Mutating a minibinder against a bacterial KTSC domain-containing protein

Target, a KTSC domain-containing protein from bacteria: MENYLNLNGNSGVDAYEIGDEFIRVQFTSGAIYLYTYVSAGADNIEHMKILAQDGAGLNAFINTTVQNGYEIREN

Starting minibinder: MSKKKKKKKRIMKKLAKEFLKLYEKARREGLSEEMINEFVDFFGRKYEQGDVEGLKNVLKNFRSYVEREIRKKRARAAQ

This is the structural model for those sequences.
């Protein structure tokens, strides 16, 4: 997993892993969620990848647009 | 069978018919068999559960995926 830069300083996202059709997100709680094209849609996944690499806005996008759109909690 | 159950079953059959059209289109376009199978599996699980909203969501996501992948193929062919 790669560290989330958290440029705003108060994000609930700690780390992420990007694959072709998915993004795995680890939250500061320790929870790990797998978001996929199937569960969240390709456009949302691609936008999450951009925000993850930007280091800002990922948690907000998840909470407002993706919400429960993960395929599975992995832990 | 109650009116509510009959209506739900009709909606689910309609959604499955739409899904099959996308499935055939995706295969015709030569899209990833692995990804197609993941959509089929997820749709099947939602169908077995009677989860109409889940079916609609998977269908929407599959349609978006198919359209996106076709657009990517056209862009590559034009280069």
């Amino acid at each position: 997993m790669e560290n989330y830069l958290n440029l705003n300083g108060n994000s609930g996202v700690d780390a992420y892993e990007i694959g072709d059709e998915f993004i795995r997100v680890q939250f500061t709680s320790g929870a790990i969620y797998l978001y996929t094209y199937v569960s969240a849609g390709a456009d949302n996944i691609e936008h999450m990848k951009i925000l993850a690499q930007d280091g800002a806005g990922l948690n907000a996008f998840i909470n407002t647009t993706v919400q429960n759109g993960y395929e599975i909690r992995e832990n | 069978m109650s009116k509510k159950k009959k209506k739900k079953k009709r909606i689910m059959k309609k959604l499955a018919k739409e899904f099959l059209k996308l499935y055939e289109k995706a295969r015709r376009e030569g899209l990833s068999e692995e990804m197609i199978n993941e959509f089929v599996d997820f749709f099947g699980r939602k169908y077995e559960q009677g989860d109409v909203e889940g079916l609609k969501n998977v269908l929407k996501n599959f349609r978006s995926y198919v359209e996106r992948e076709i657009r990517k193929k056209r862009a590559r062919a034009a280069q």

All structures and binding effects described here were computed, and none was measured.

The first design carried Glu38→Phe/Phe39→Ile in the binder's second helix. In the starting sequence, which served as the template, Glu38 only grazed target Val38, while Phe39 packed against target Tyr37 and Val38. Predicted affinity decreased sharply. No reliable bound pose emerged, so the loss could not be traced to either mutation, and neither was kept.

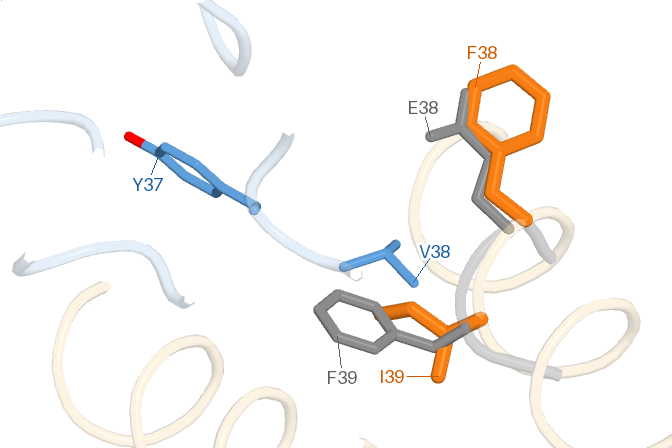
Glu38→Phe/Phe39→Ile laid onto the template's pose, with old side chains in gray, new ones in orange and target Tyr37 and Val38 in blue. Each close-up shows one of several predicted models, with close polar atoms joined by dashes; the text follows the consensus of the predictions, so the two can differ.

Design 2 made Phe39→Leu alone, replacing the ring that lay against target Tyr37 and Val38. The calculation strongly disfavored it and could not place the binder with confidence. Leucine is also hydrophobic, so this patch probably needed the reach or flat shape of phenylalanine as well as its nonpolar character.

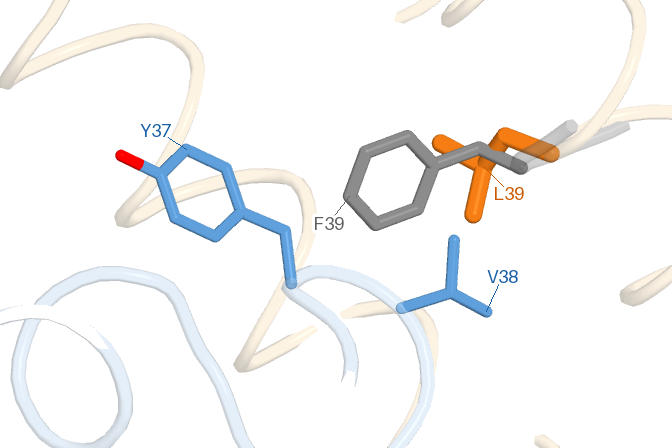
Phe39→Leu laid onto the template's pose, beside target Tyr37 and Val38.

Design 3 was Phe39→Leu/Arg68→Tyr. Phe39 had covered target Tyr37 and Val38, and Arg68, in the binder's third helix, had packed against target Glu46 and formed a salt bridge with it. This was expected to be a much weaker binder, and its pose was uncertain. Leu39 had been enough to cause such a loss, and Tyr68 did not rescue it.

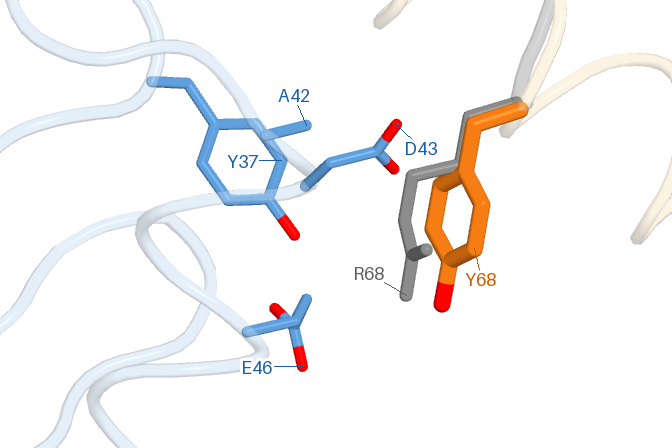
Arg68→Tyr superimposed on the template's pose, with target Tyr37, Ala42, Asp43 and Glu46.

Design 4 changed the third helix with Asn61→Ser/Tyr65→Val. Asn61 had hydrogen-bonded to the backbone of target Val38 and touched target Gly41, while Tyr65 had rested on target Tyr37. There was a large decrease in predicted affinity, with no dependable model of the complex. Both new side chains were shorter and may have fallen short of the target, though their effects could not be separated.

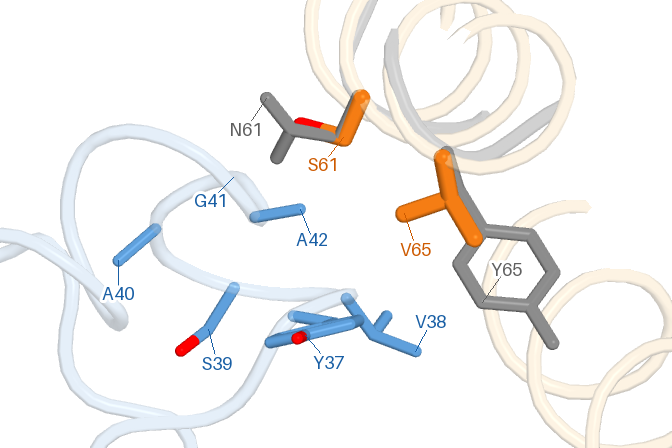
Asn61→Ser/Tyr65→Val laid onto the template's pose, along target Tyr37 through Ala42.

Design 5 carried Glu38→Arg, at the second-helix position that had only brushed target Val38. Predicted affinity increased. Arg38 formed a salt bridge with Glu71, on a strand of the target. The likely reason was that a long, positive side chain could pair with a carboxylate that the original glutamate would have repelled. This design became the template.

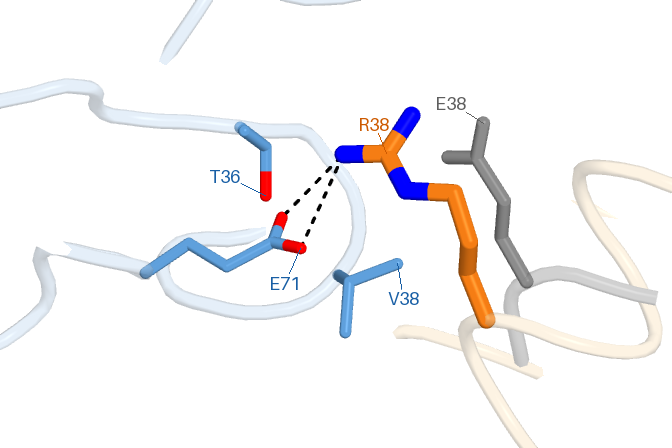
Glu38→Arg with target Thr36, Val38 and Glu71.

In design 6, Phe39→Trp enlarged the ring that contacted target Tyr37 and Val38. It was heavily disfavored by the calculation, which gave no trustworthy pose. Aromatic character alone was evidently insufficient. Together with the leucine result, this suggested a site closely fitted to phenylalanine, with little room for an indole.

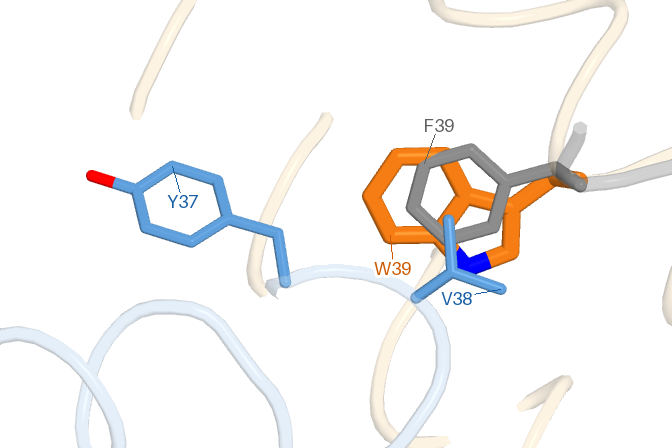
Phe39→Trp beside target Tyr37 and Val38.

Design 7 combined Met35→His/Phe39→Lys, a turn apart on the second helix. Met35 had leaned on Glu21 in a target loop, and Phe39 on target Tyr37 and Val38. A far weaker binder was predicted, and its placement was unresolved. Putting a charge against the nonpolar patch was a plausible cause, but the part played by His35 remained unknown.

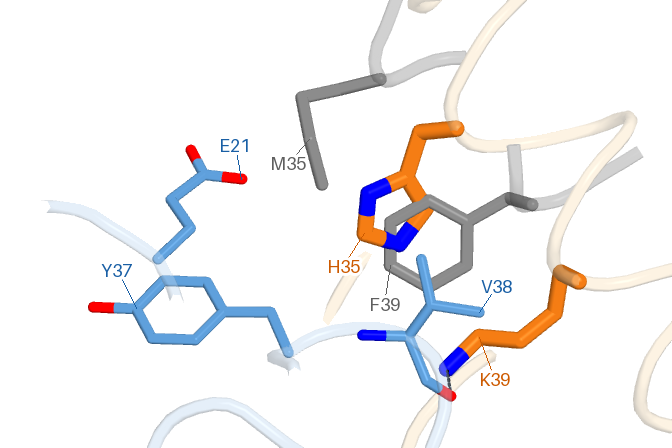
Met35→His/Phe39→Lys with target Glu21, Tyr37 and Val38.

Design 8, Arg38→Leu/Arg68→Tyr, replaced the arginine paired with target Glu71 and the one lying against target Glu46. Predicted affinity fell steeply. Leu38 lost the salt bridge and hardly reached target Val38. Tyr68 packed against target Tyr37, Ala42 and Glu46, and binder Asn61 gained contact with target Val38 and Ala40 and a hydrogen bond to the backbone of target Ser39. The added contacts apparently could not make up for removing positive charge from opposite an acidic surface.

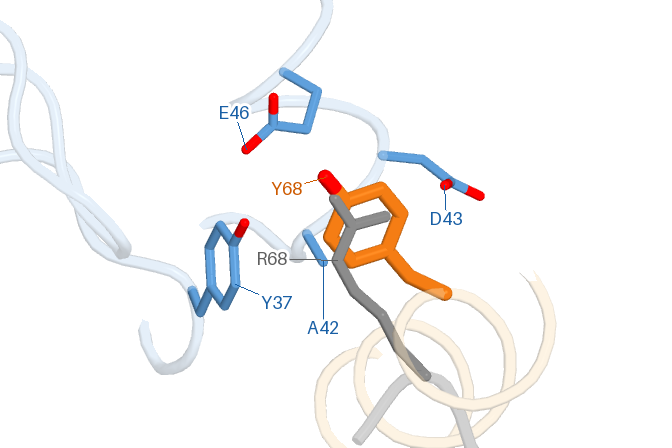
Arg68→Tyr among target Tyr37, Ala42, Asp43 and Glu46.

Design 9 was Phe42→Asn/Tyr65→Phe. Phe42, on the second helix, had covered target Val38 and Ser39, and Tyr65 had met target Tyr37. The calculation disfavored the pair by a wide margin and found no convincing bound arrangement. Trading a ring for a small amide at position 42 seemed more disruptive than removing a hydroxyl at 65, but this comparison did not distinguish them.

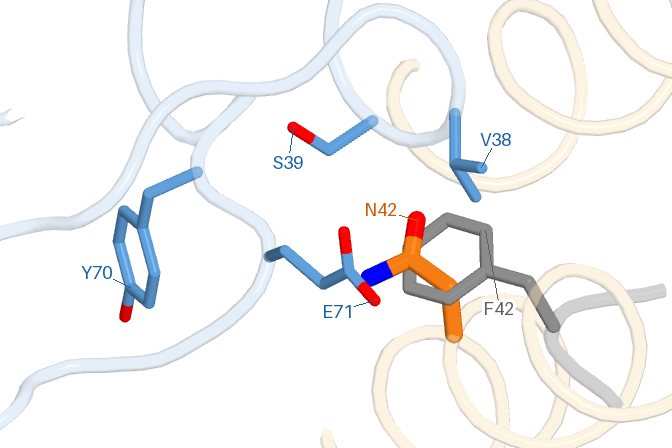
Phe42→Asn with target Val38, Ser39, Tyr70 and Glu71.

Design 10 altered neighboring rings with Phe39→Leu/Phe42→Tyr. Both had touched target Val38, with Phe39 also reaching target Tyr37 and Phe42 target Ser39. The result was expected to bind much more weakly, and no pose could be trusted. Since Leu39 had been so damaging alone, little could be learned about tyrosine at position 42.

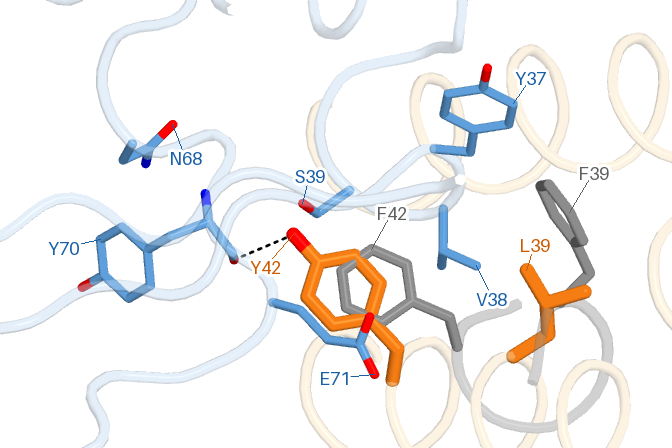
Phe39→Leu/Phe42→Tyr with target Tyr37, Val38, Ser39, Asn68, Tyr70 and Glu71.

Design 11, Phe39→Leu/Arg68→Gly, removed the ring against target Tyr37 and Val38 and the side chain against target Glu46. Predicted affinity decreased greatly, and the complex could not be modelled reliably. Glycine may have loosened the third helix, although Leu39 was probably explanation enough.

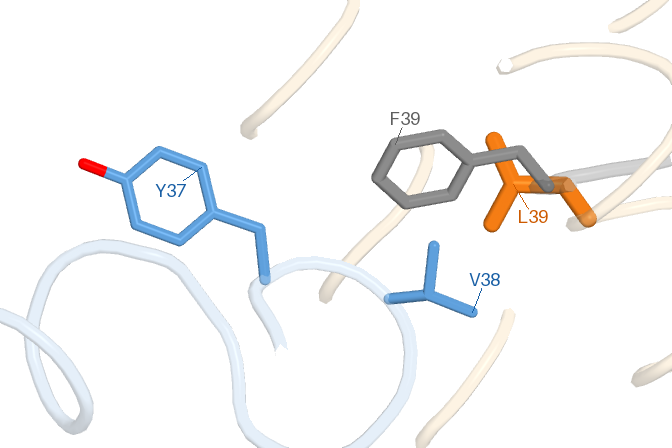
Phe39→Leu next to target Tyr37 and Val38.

Design 12 introduced Met35→Arg/Phe39→Arg, where methionine had contacted target Glu21 and phenylalanine target Tyr37 and Val38. It was strongly disfavored by the calculation. Arg35 made a salt bridge with target Glu21, and binder Asn57 gained a hydrogen bond to the backbone of target Ser39. However, Arg39 retained only target Val38, and binder Tyr65 also came away from target Tyr37. The new polar contacts seemed a poor exchange for the packing around that tyrosine.

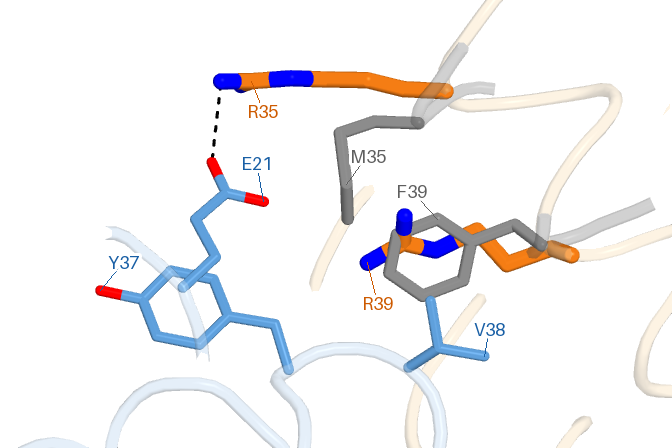
Met35→Arg/Phe39→Arg with target Glu21, Tyr37 and Val38.

Design 13 was Arg38→Glu/Tyr65→Phe. Arg38 had supplied the salt bridge to target Glu71, and Tyr65 had packed against target Tyr37. A weaker binder was predicted. The restored Glu38 merely skimmed target Val38, whereas Phe65 kept the Tyr37 contact. Binder Asn57 picked up a hydrogen bond to the backbone of target Ser39, and binder Asn61 packed against target Val38. Losing the salt bridge was the likely cost, consistent with design 5, and the effect of Phe65 stayed unclear.

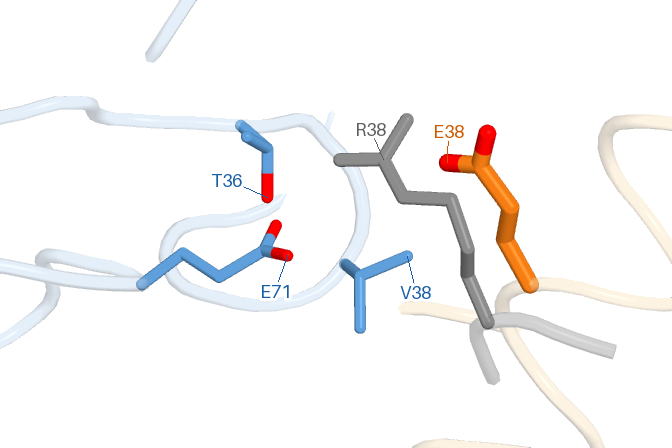
Arg38→Glu near target Thr36, Val38 and Glu71.

Design 14 placed Asn57→Tyr/Tyr65→Leu on the third helix. Asn57 had made only glancing contact with target Ser39, and Tyr65 had sat against target Tyr37. The decrease in predicted affinity was large. Tyr57 packed against Ser39 and Leu65 still reached Tyr37, so the contacts did not explain the loss.

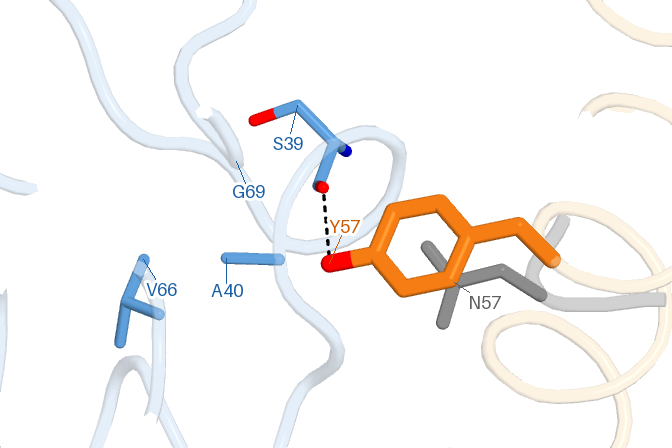
Asn57→Tyr with target Ser39, Ala40, Val66 and Gly69.

In design 15, Phe39→His put a smaller, polar ring in place of the one against target Tyr37 and Val38. The calculation disfavored it, though less severely than the other replacements at this position. His39 touched only Val38, while binder Met35 lost target Glu21 and binder Tyr65 lost target Tyr37. Binder Arg38 gained packing against target Val38, and binder Arg45 a hydrogen bond to the backbone of target Glu71. A flat ring of roughly similar size may have partly imitated phenylalanine without holding the packing around Tyr37 together.

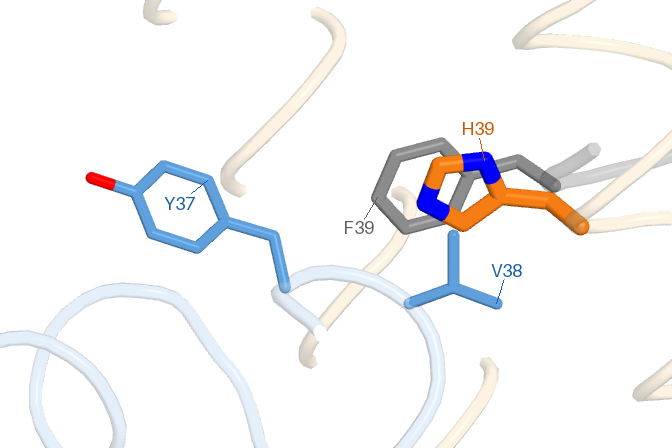
Phe39→His beside target Tyr37 and Val38.

Design 16 carried Phe39→Pro/Asn57→Phe. Phe39 had packed against target Tyr37 and Val38, and Asn57 had scarcely met target Ser39. This was expected to be a far weaker binder, and no credible pose was obtained. Proline removed the ring and probably distorted the second helix, since it cannot donate a backbone hydrogen bond. Any effect of Phe57 was obscured.

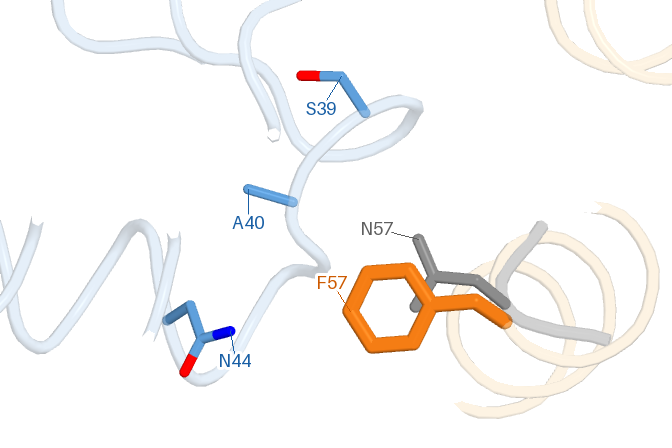
Asn57→Phe laid onto the template's pose, with target Ser39, Ala40 and Asn44.

Design 17 was Phe42→Trp/Gly54→Ala. Phe42 had lain over target Val38 and Ser39, while Gly54, in the third helix, had no consistent contact with the target. The calculation favored the pair. Trp42 kept the old contacts and extended to target Glu71, and Ala54 remained without a steady partner. The larger ring may have buried more surface, and alanine may have stabilized the helix, but neither was tested alone. Both joined Arg38 in the template.

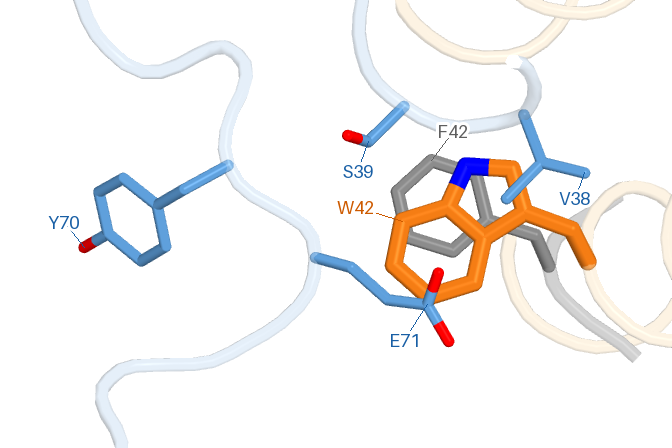
Phe42→Trp with target Val38, Ser39, Tyr70 and Glu71.

Design 18 made Glu34→Arg/Ser64→Asn. Glu34, on the second helix, had no lasting target contact, and Ser64, on the third, had just grazed target Asp43. Predicted affinity increased, and both mutations were kept. Asn64 hydrogen-bonded to the backbone of target Ala42 and Asp43 and to the Asp43 side chain, and also packed against that residue. Arg34 only brushed target Glu21. Binder Asn61 gained a hydrogen bond to the backbone of target Ser39, while binder Arg68 settled against target Ala42 and gave up its salt bridge with target Glu46. The amide's hydrogen bonds offered the most visible explanation, although reversing a negative charge near Glu21 could also have helped.

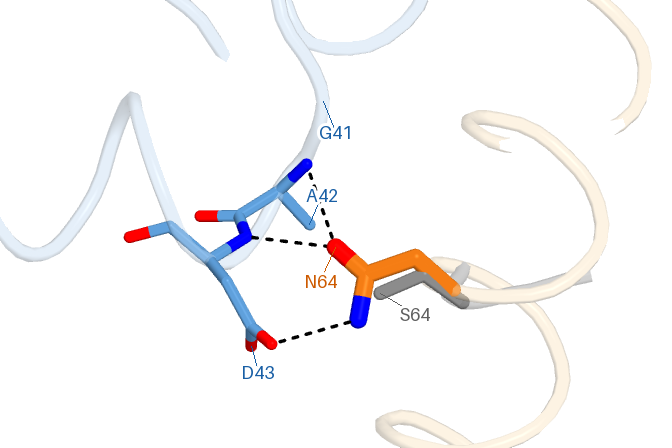
Ser64→Asn with target Gly41, Ala42 and Asp43.

Design 18 was the best overall and was expected to be a much stronger binder than the starting sequence. It carried Glu34→Arg/Glu38→Arg/Phe42→Trp/Gly54→Ala/Ser64→Asn, and its interface was modelled with confidence.

Final sequence: MSKKKKKKKRIMKKLAKEFLKLYEKARREGLSERMINRFVDWFGRKYEQGDVEALKNVLKNFRNYVEREIRKKRARAAQ

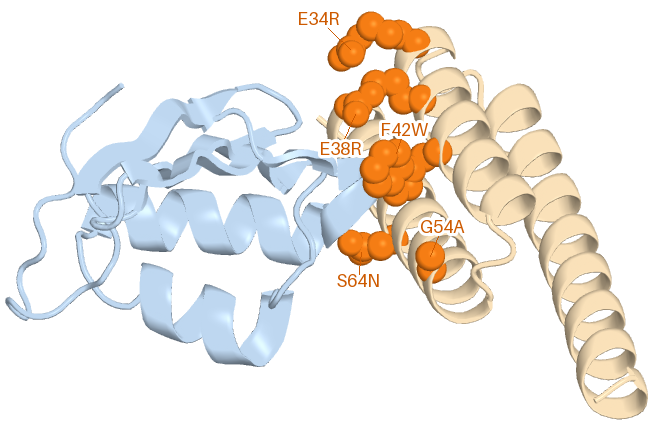
The final complex, with the target in pale blue, the binder in pale orange and side chains that differ from the start as orange spheres.

The predictions favored a binder that covered target Tyr37 and Val38 with large, mostly aromatic side chains. Phenylalanine at binder position 39 was the clearest requirement, since leucine, tryptophan and histidine were each disfavored alone. Around it, binder Met35 packed against target Glu21 and Tyr37, Tyr65 against target Tyr37, and Trp42 against target Val38 and Glu71. Those positions were changed only in pairs, so their preferences were less certain.

Beside this core, the calculation favored amides facing the target's backbone and positive charge facing its acidic residues. Binder Asn61 hydrogen-bonded to the backbone of target Val38 and Ser39, and Asn64 to that of target Ala42 and Asp43. Binder Arg38, paired with target Glu71, gave the only gain traced to a single mutation, while binder Arg68 ended in a salt bridge with target Asp43. The predictions argued against replacing Phe39, shrinking the side chains around it or removing these arginines, even when the change brought new contacts elsewhere.